User: The target is the chaperone NapD from Pseudomonadota: MRIASLVVRAKPEHFAELNETLGEIPGVEVHGASAENGRMVLCIEDGEGYSITDSILAVSLAEHVLGATLAYEYTDEGLELLEA
The starting binder is a nanobody: DVQLVESGGGLVQPGGSLRLSCAASGFTFSDYTMGWFRQAPGKEREFIGAIGWNGGVTYYAISERGRFTISRDNSKNTLYLQMNSLRPEDTAVYYCAAISLRRSGGQLRPEVDYWGQGTLVTVSS
Where do they meet?

Reply: Mainly along the target's helix from T53 to L61 and its strand from A68 to L70. The binder's CDR2 sits by target D54, while CDR3 covers hydrophobic residues such as target L57 and pairs with the strand. Numbering is sequential along each chain, with no antibody scheme. All structures and binding outcomes here are computed predictions, not measurements. Each mutant is made from, and compared with, the best design so far, called the incumbent.

User: What does G105N do in the binder's CDR3?

Reply: Its predicted effect is neutral, so the start remains the incumbent. Glycine only grazes target E83, and asparagine finds no lasting partner. Elsewhere, binder I62 gains contact with target T21, while binder R103 loses its salt bridge to target E73.

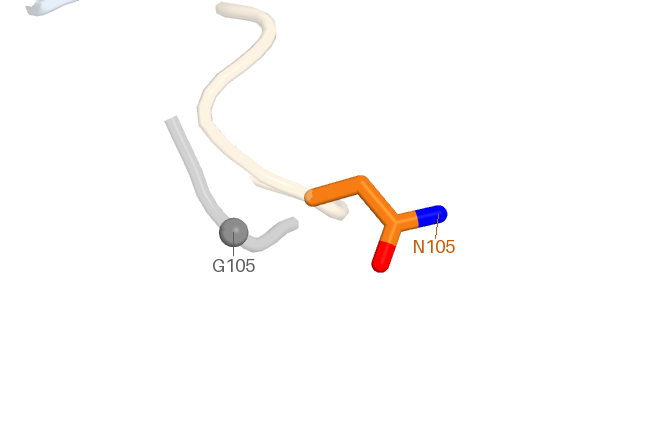
G105N is shown with the old residue gray and the new orange; target residues, blue in close-ups, are too distant to appear here. Dashes in these pictures mark polar contacts in a single prediction; the description keeps to bonds found in a majority of the models.

User: And L101F, in the same loop?

Reply: The predicted effect is strongly negative, and leucine stays. It rests against I56 and L57 on the target helix. The mutant cannot be placed reliably, so its contacts are unknown, though a rigid ring may be too bulky here.

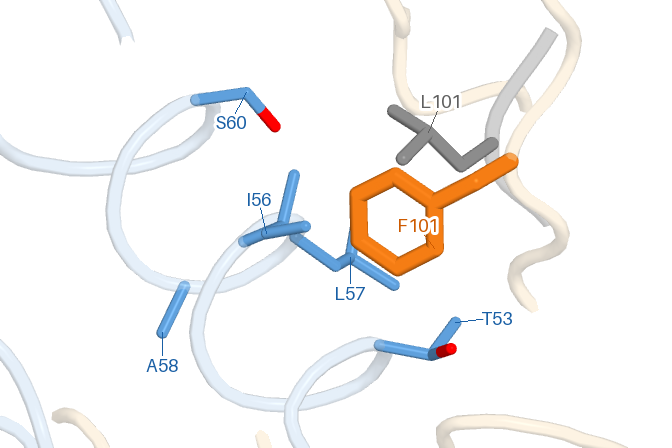
L101F is overlaid on the incumbent's pose, beside target I56, L57 and S60.

User: How does L108M fare?

Reply: It is neutral in the prediction and is not kept. This CDR3 leucine lies against target L6, A68 and L70. Methionine touches I56 and L70 and preserves the backbone hydrogen bond to A68, apparently trading one hydrophobic fit for another. Binder W53 also loses its hydrogen bond to target S51.

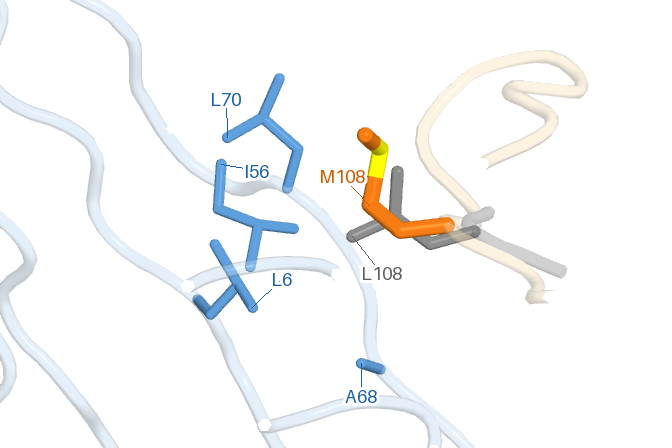
L108M is shown among target L6, I56, A68 and L70.

User: What about removing a CDR3 charge with R103M?

Reply: Predicted binding is essentially unchanged, so arginine stays. The salt bridge to target E73 gives way to contact with target L70, and binder L108 reaches target I56. The added hydrophobic contact may offset the lost charge pair.

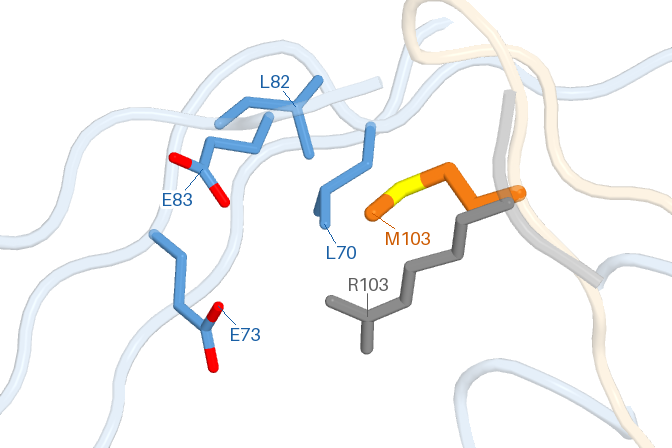
R103M appears with target L70, E73, L82 and E83.

User: What happens with N54Y in CDR2?

Reply: The predicted effect is neutral, and the incumbent stands. Asparagine skims target G49, Y50, S51 and D54, whereas tyrosine settles against the first three and hydrogen-bonds to D54 through its backbone. Binder W53 switches its hydrogen bond from target S51 to T53, and binder T33 loses its bond to target D54, so gains and losses may cancel.

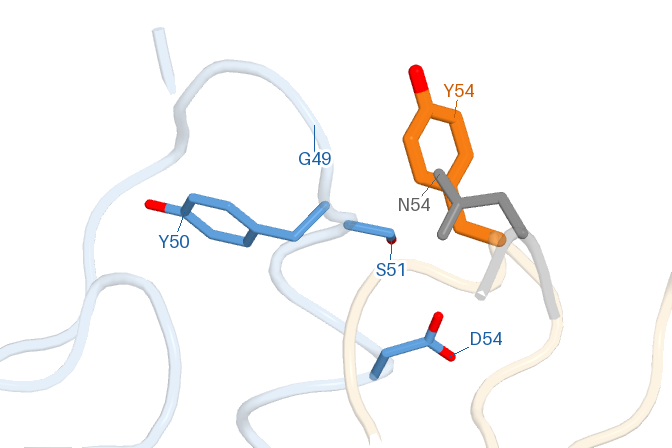
Binder N54Y is drawn beside target G49, Y50, S51 and D54.

User: And next door, W53K?

Reply: This mutation has a positive predicted effect and gives a new incumbent. Tryptophan touches and hydrogen-bonds to target S51 and D54. Lysine lets go of S51 but keeps the packing and backbone bond with D54 and adds a salt bridge, suggesting that this acidic spot prefers a positive partner. Binder V57 and I62 also gain contact with target Y50 and T21 respectively, while binder T33 loses its bond to D54.

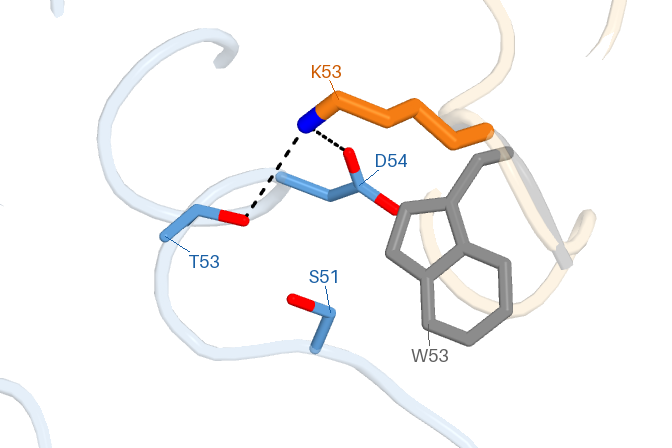
Binder W53K is shown with target S51, T53 and D54.

User: With that lysine in place, what does R103A do?

Reply: It comes out neutral and is not carried forward. In this incumbent, binder R103 only brushes target L70, and alanine only brushes target L82, E83 and A84. There seems to be little to lose in this pose.

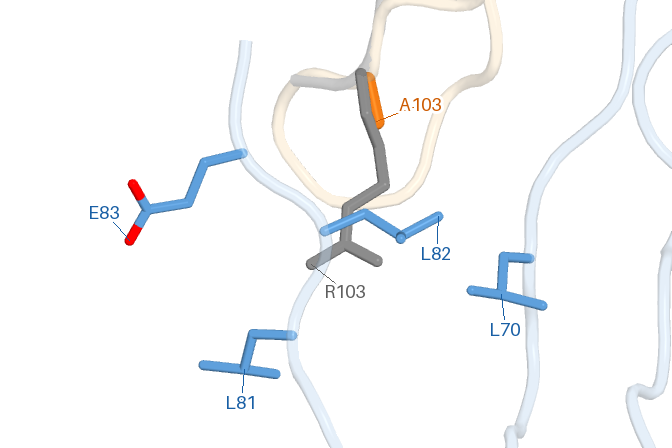
R103A appears near target L70, L81, L82 and E83.

User: And the larger hydrophobic option, R103L?

Reply: The prediction is again level, so arginine remains. Leucine turns the glancing contact with target L70 into real packing, and binder L108 picks up target I56. As with methionine, extra contact here brings no evident advantage.

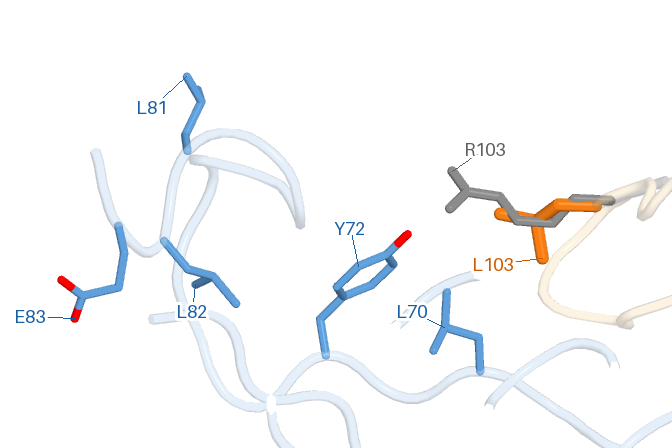
R103L is drawn with target L70, Y72, L81 and L82.

User: Back in CDR2, how does K53R compare?

Reply: The predicted effect is positive, and this mutant becomes the incumbent. Arginine retains the salt bridge, packing and backbone bond with target D54, and adds a hydrogen bond to target S51. Its broad guanidinium group plausibly combines lysine's charge with the hydrogen bonding that tryptophan offers.

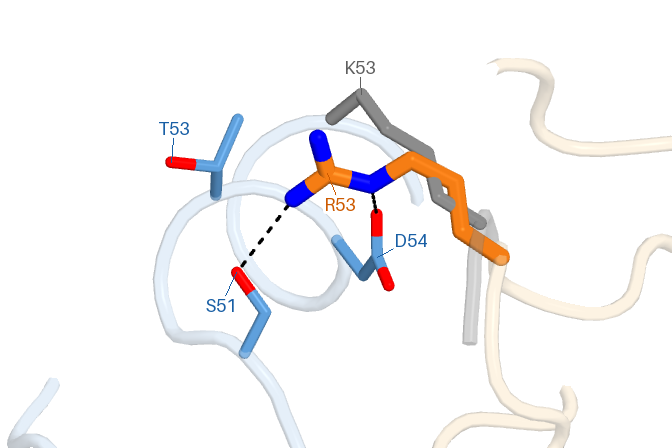
Binder K53R is shown beside target S51, T53 and D54.

User: What comes of G106N in CDR3?

Reply: A positive effect is predicted, so N106 joins R53 in the incumbent. Both glycine and asparagine make a backbone hydrogen bond with target L70. The gains lie nearby, where binder Q107 hydrogen-bonds to target T69 and binder L101 packs against target I56. Replacing a flexible glycine may steady the loop along the strand, though that is an inference.

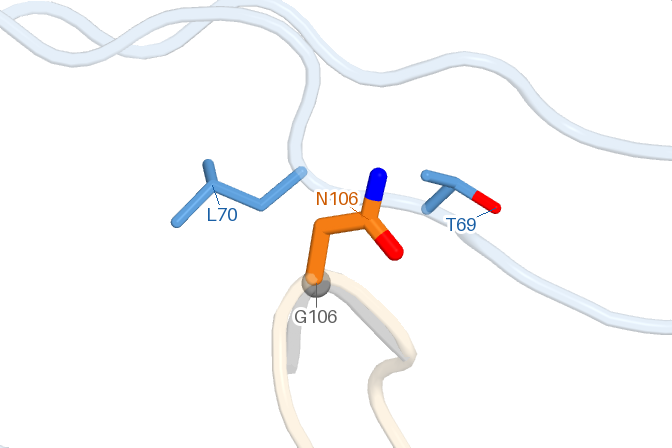
G106N is drawn alongside target T69 and L70.

User: What if R53K puts lysine back now?

Reply: Its predicted effect is negative, and arginine is retained. In this incumbent, arginine forms salt bridges with target D54 and E80 and a hydrogen bond with target S51. Lysine holds D54 and bonds to target T53, but loses S51 and E80. Charge alone seems to be only part of what arginine supplies.

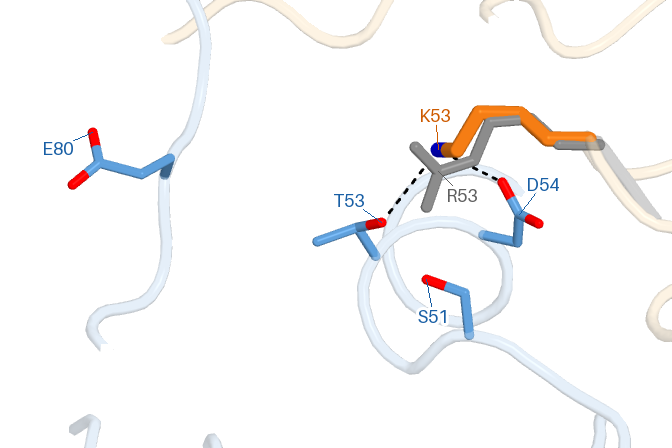
Binder R53K appears with target S51, T53, D54 and E80.

User: How about I99F, near the start of CDR3?

Reply: The mutation is strongly negative in the prediction and is dropped. Isoleucine spans L57 and L61 on the target helix, while phenylalanine touches only L61. The flat ring probably cannot fit this surface as the compact, branched chain does.

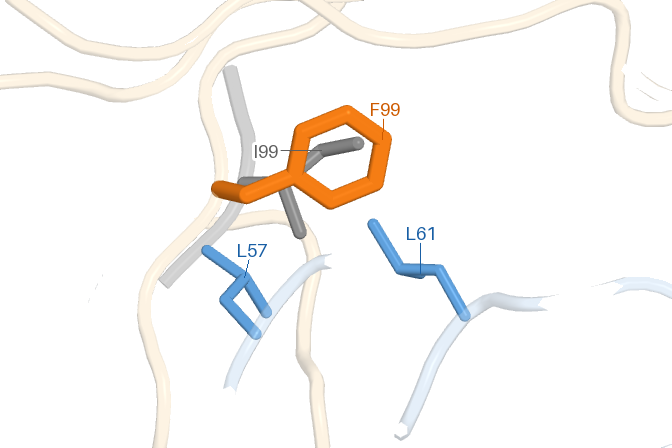
I99F is shown against target L57 and L61.

User: And T33I in CDR1?

Reply: A large negative effect is predicted, so threonine stays. It contacts target L57, and isoleucine contacts both L57 and D54, so no lost contact explains the result. One possibility is that a larger, nonpolar group crowds the charged D54 where binder R53 engages it.

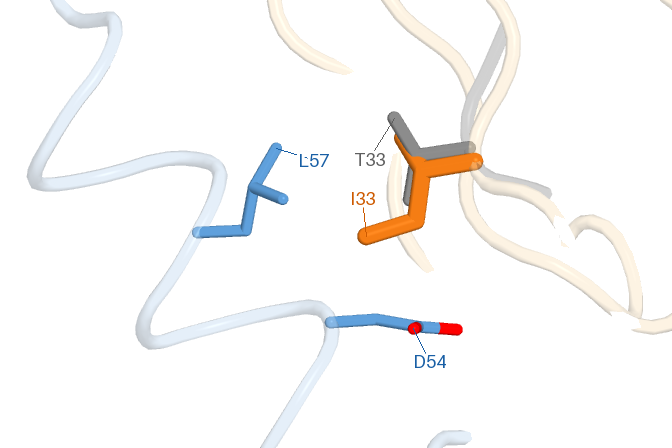
T33I is drawn next to target D54 and L57.

User: What does swapping isomers with L101I do?

Reply: The predicted effect is negative, leaving the incumbent in place. Both residues touch target I56, L57 and L81 and share a backbone hydrogen bond with target L82. However, binder Q107 loses its bond to target T69. Branching closer to the backbone may shift the loop, and together with L101F this suggests that shape matters here.

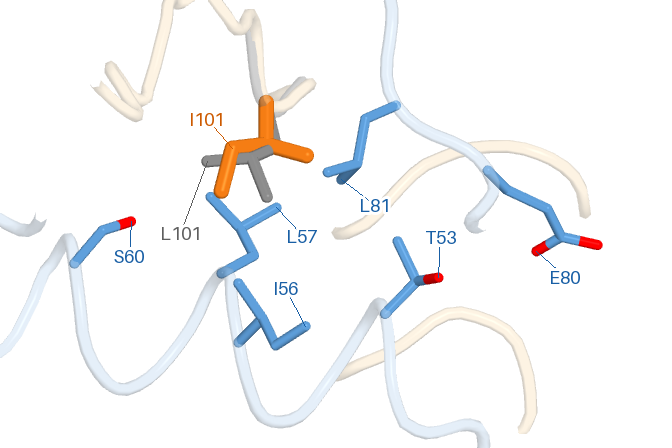
L101I is shown among target I56, L57, S60 and L81.

User: How does R103I fare on this incumbent?

Reply: It has a negative predicted effect and is set aside. Arginine now forms a salt bridge with target E73, lies against L81 and makes backbone hydrogen bonds with L82 and A84. Isoleucine merely packs against L82. Binder Q107 also loses target T69, and binder L108 trades target L70 for I56. The neutral mutations at this position come from incumbents where arginine does less, which may explain the difference, although isoleucine's branching could also matter.

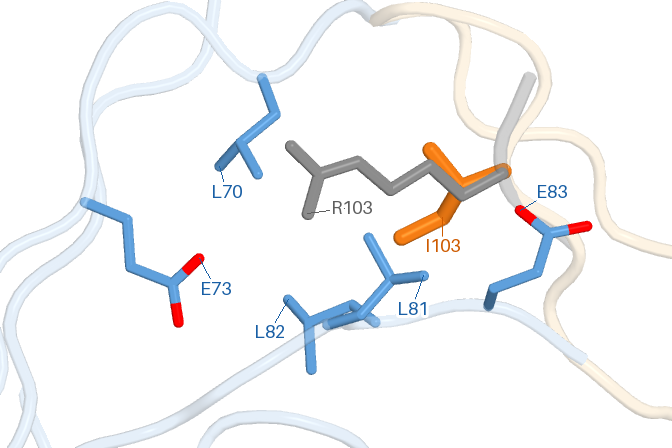
R103I appears with target L70, E73, L81 and L82.

User: What about G56T in CDR2?

Reply: Here the prediction is negative, so glycine remains. It lightly touches target P26, G49 and Y50. Threonine presses against G49 and hydrogen-bonds to its backbone, but binder V57 loses contact with target S55. Making room for a side chain may pull the neighbour out of position.

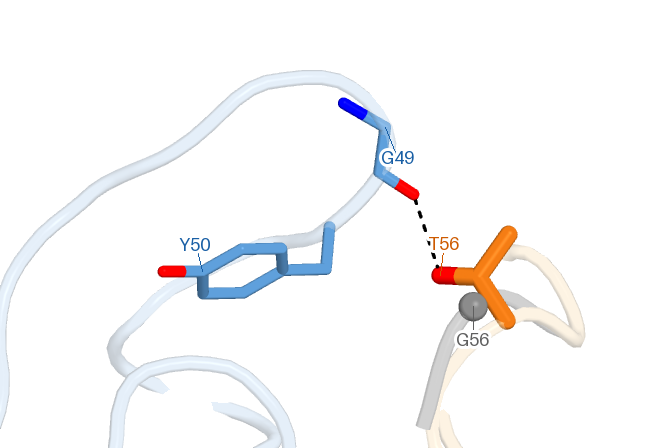
G56T is drawn beside target G49 and Y50.

User: What does L108M do in the present background?

Reply: Its predicted effect is neutral once more, and leucine is kept. Methionine again exchanges packing against target L6 and A68 for I56, while holding L70 and the backbone bond to A68. Binder R103 loses its salt bridge to target E73, which suggests that this charge pair is dispensable on its own.

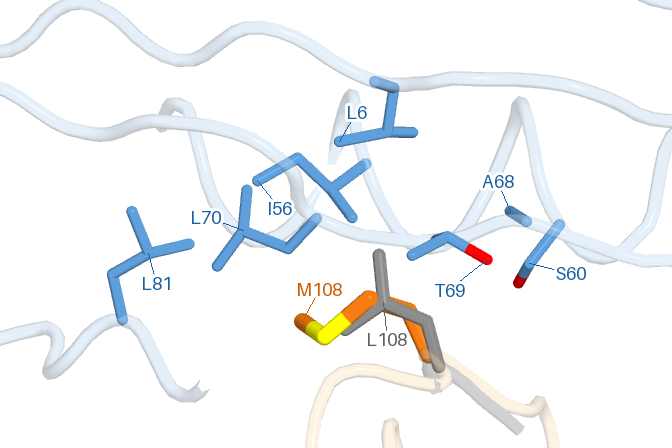
L108M is shown with target L6, I56, A68 and L70.

User: And S104Q in CDR3?

Reply: Predicted binding hardly moves, so serine stays. It grazes A84, the target's terminal residue, and glutamine rests against it more fully. Contact with a probably mobile chain end may be worth little.

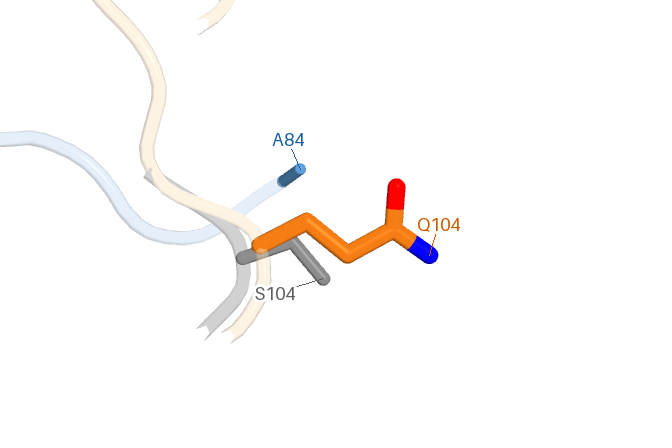
S104Q appears next to target A84.

User: Which design is best overall?

Reply: The incumbent carrying W53R, reached through lysine, and G106N. Its predicted binding is far better than the start's, and its interface is modelled with confidence.

Its sequence is: DVQLVESGGGLVQPGGSLRLSCAASGFTFSDYTMGWFRQAPGKEREFIGAIGRNGGVTYYAISERGRFTISRDNSKNTLYLQMNSLRPEDTAVYYCAAISLRRSGNQLRPEVDYWGQGTLVTVSS

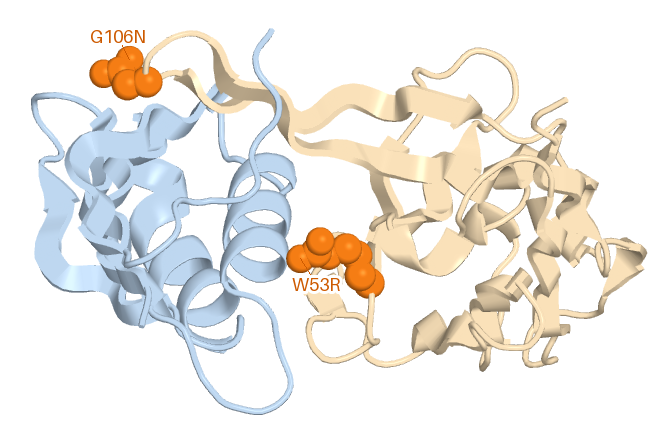
The whole complex shows the target in pale blue and the binder in pale orange, with binder R53 and N106 side chains as orange spheres.

User: So what does this target want from a binder?

Reply: The predictions favor a positive side chain at binder position 53, preferably arginine, which reaches target D54, S51 and E80. Beside it, they favor a close hydrophobic fit over target I56, L57 and L61, supplied by binder T33, I99 and L101, with F47 and P110 also in contact but untested.

Along the target strand, they favor asparagine over glycine at binder 106, with backbone bonds from 106 and 108 and a hydrogen bond from Q107 to target T69. Either leucine or methionine serves at 108. Arginine is worth keeping at 103 once that part of CDR3 pairs with the target's tail.

The changes to avoid are phenylalanine at binder 99 or 101, isoleucine at 33, 101 or 103, and threonine in place of G56. Extra packing at the edges, as from binder Y54 or Q104, brings no predicted gain.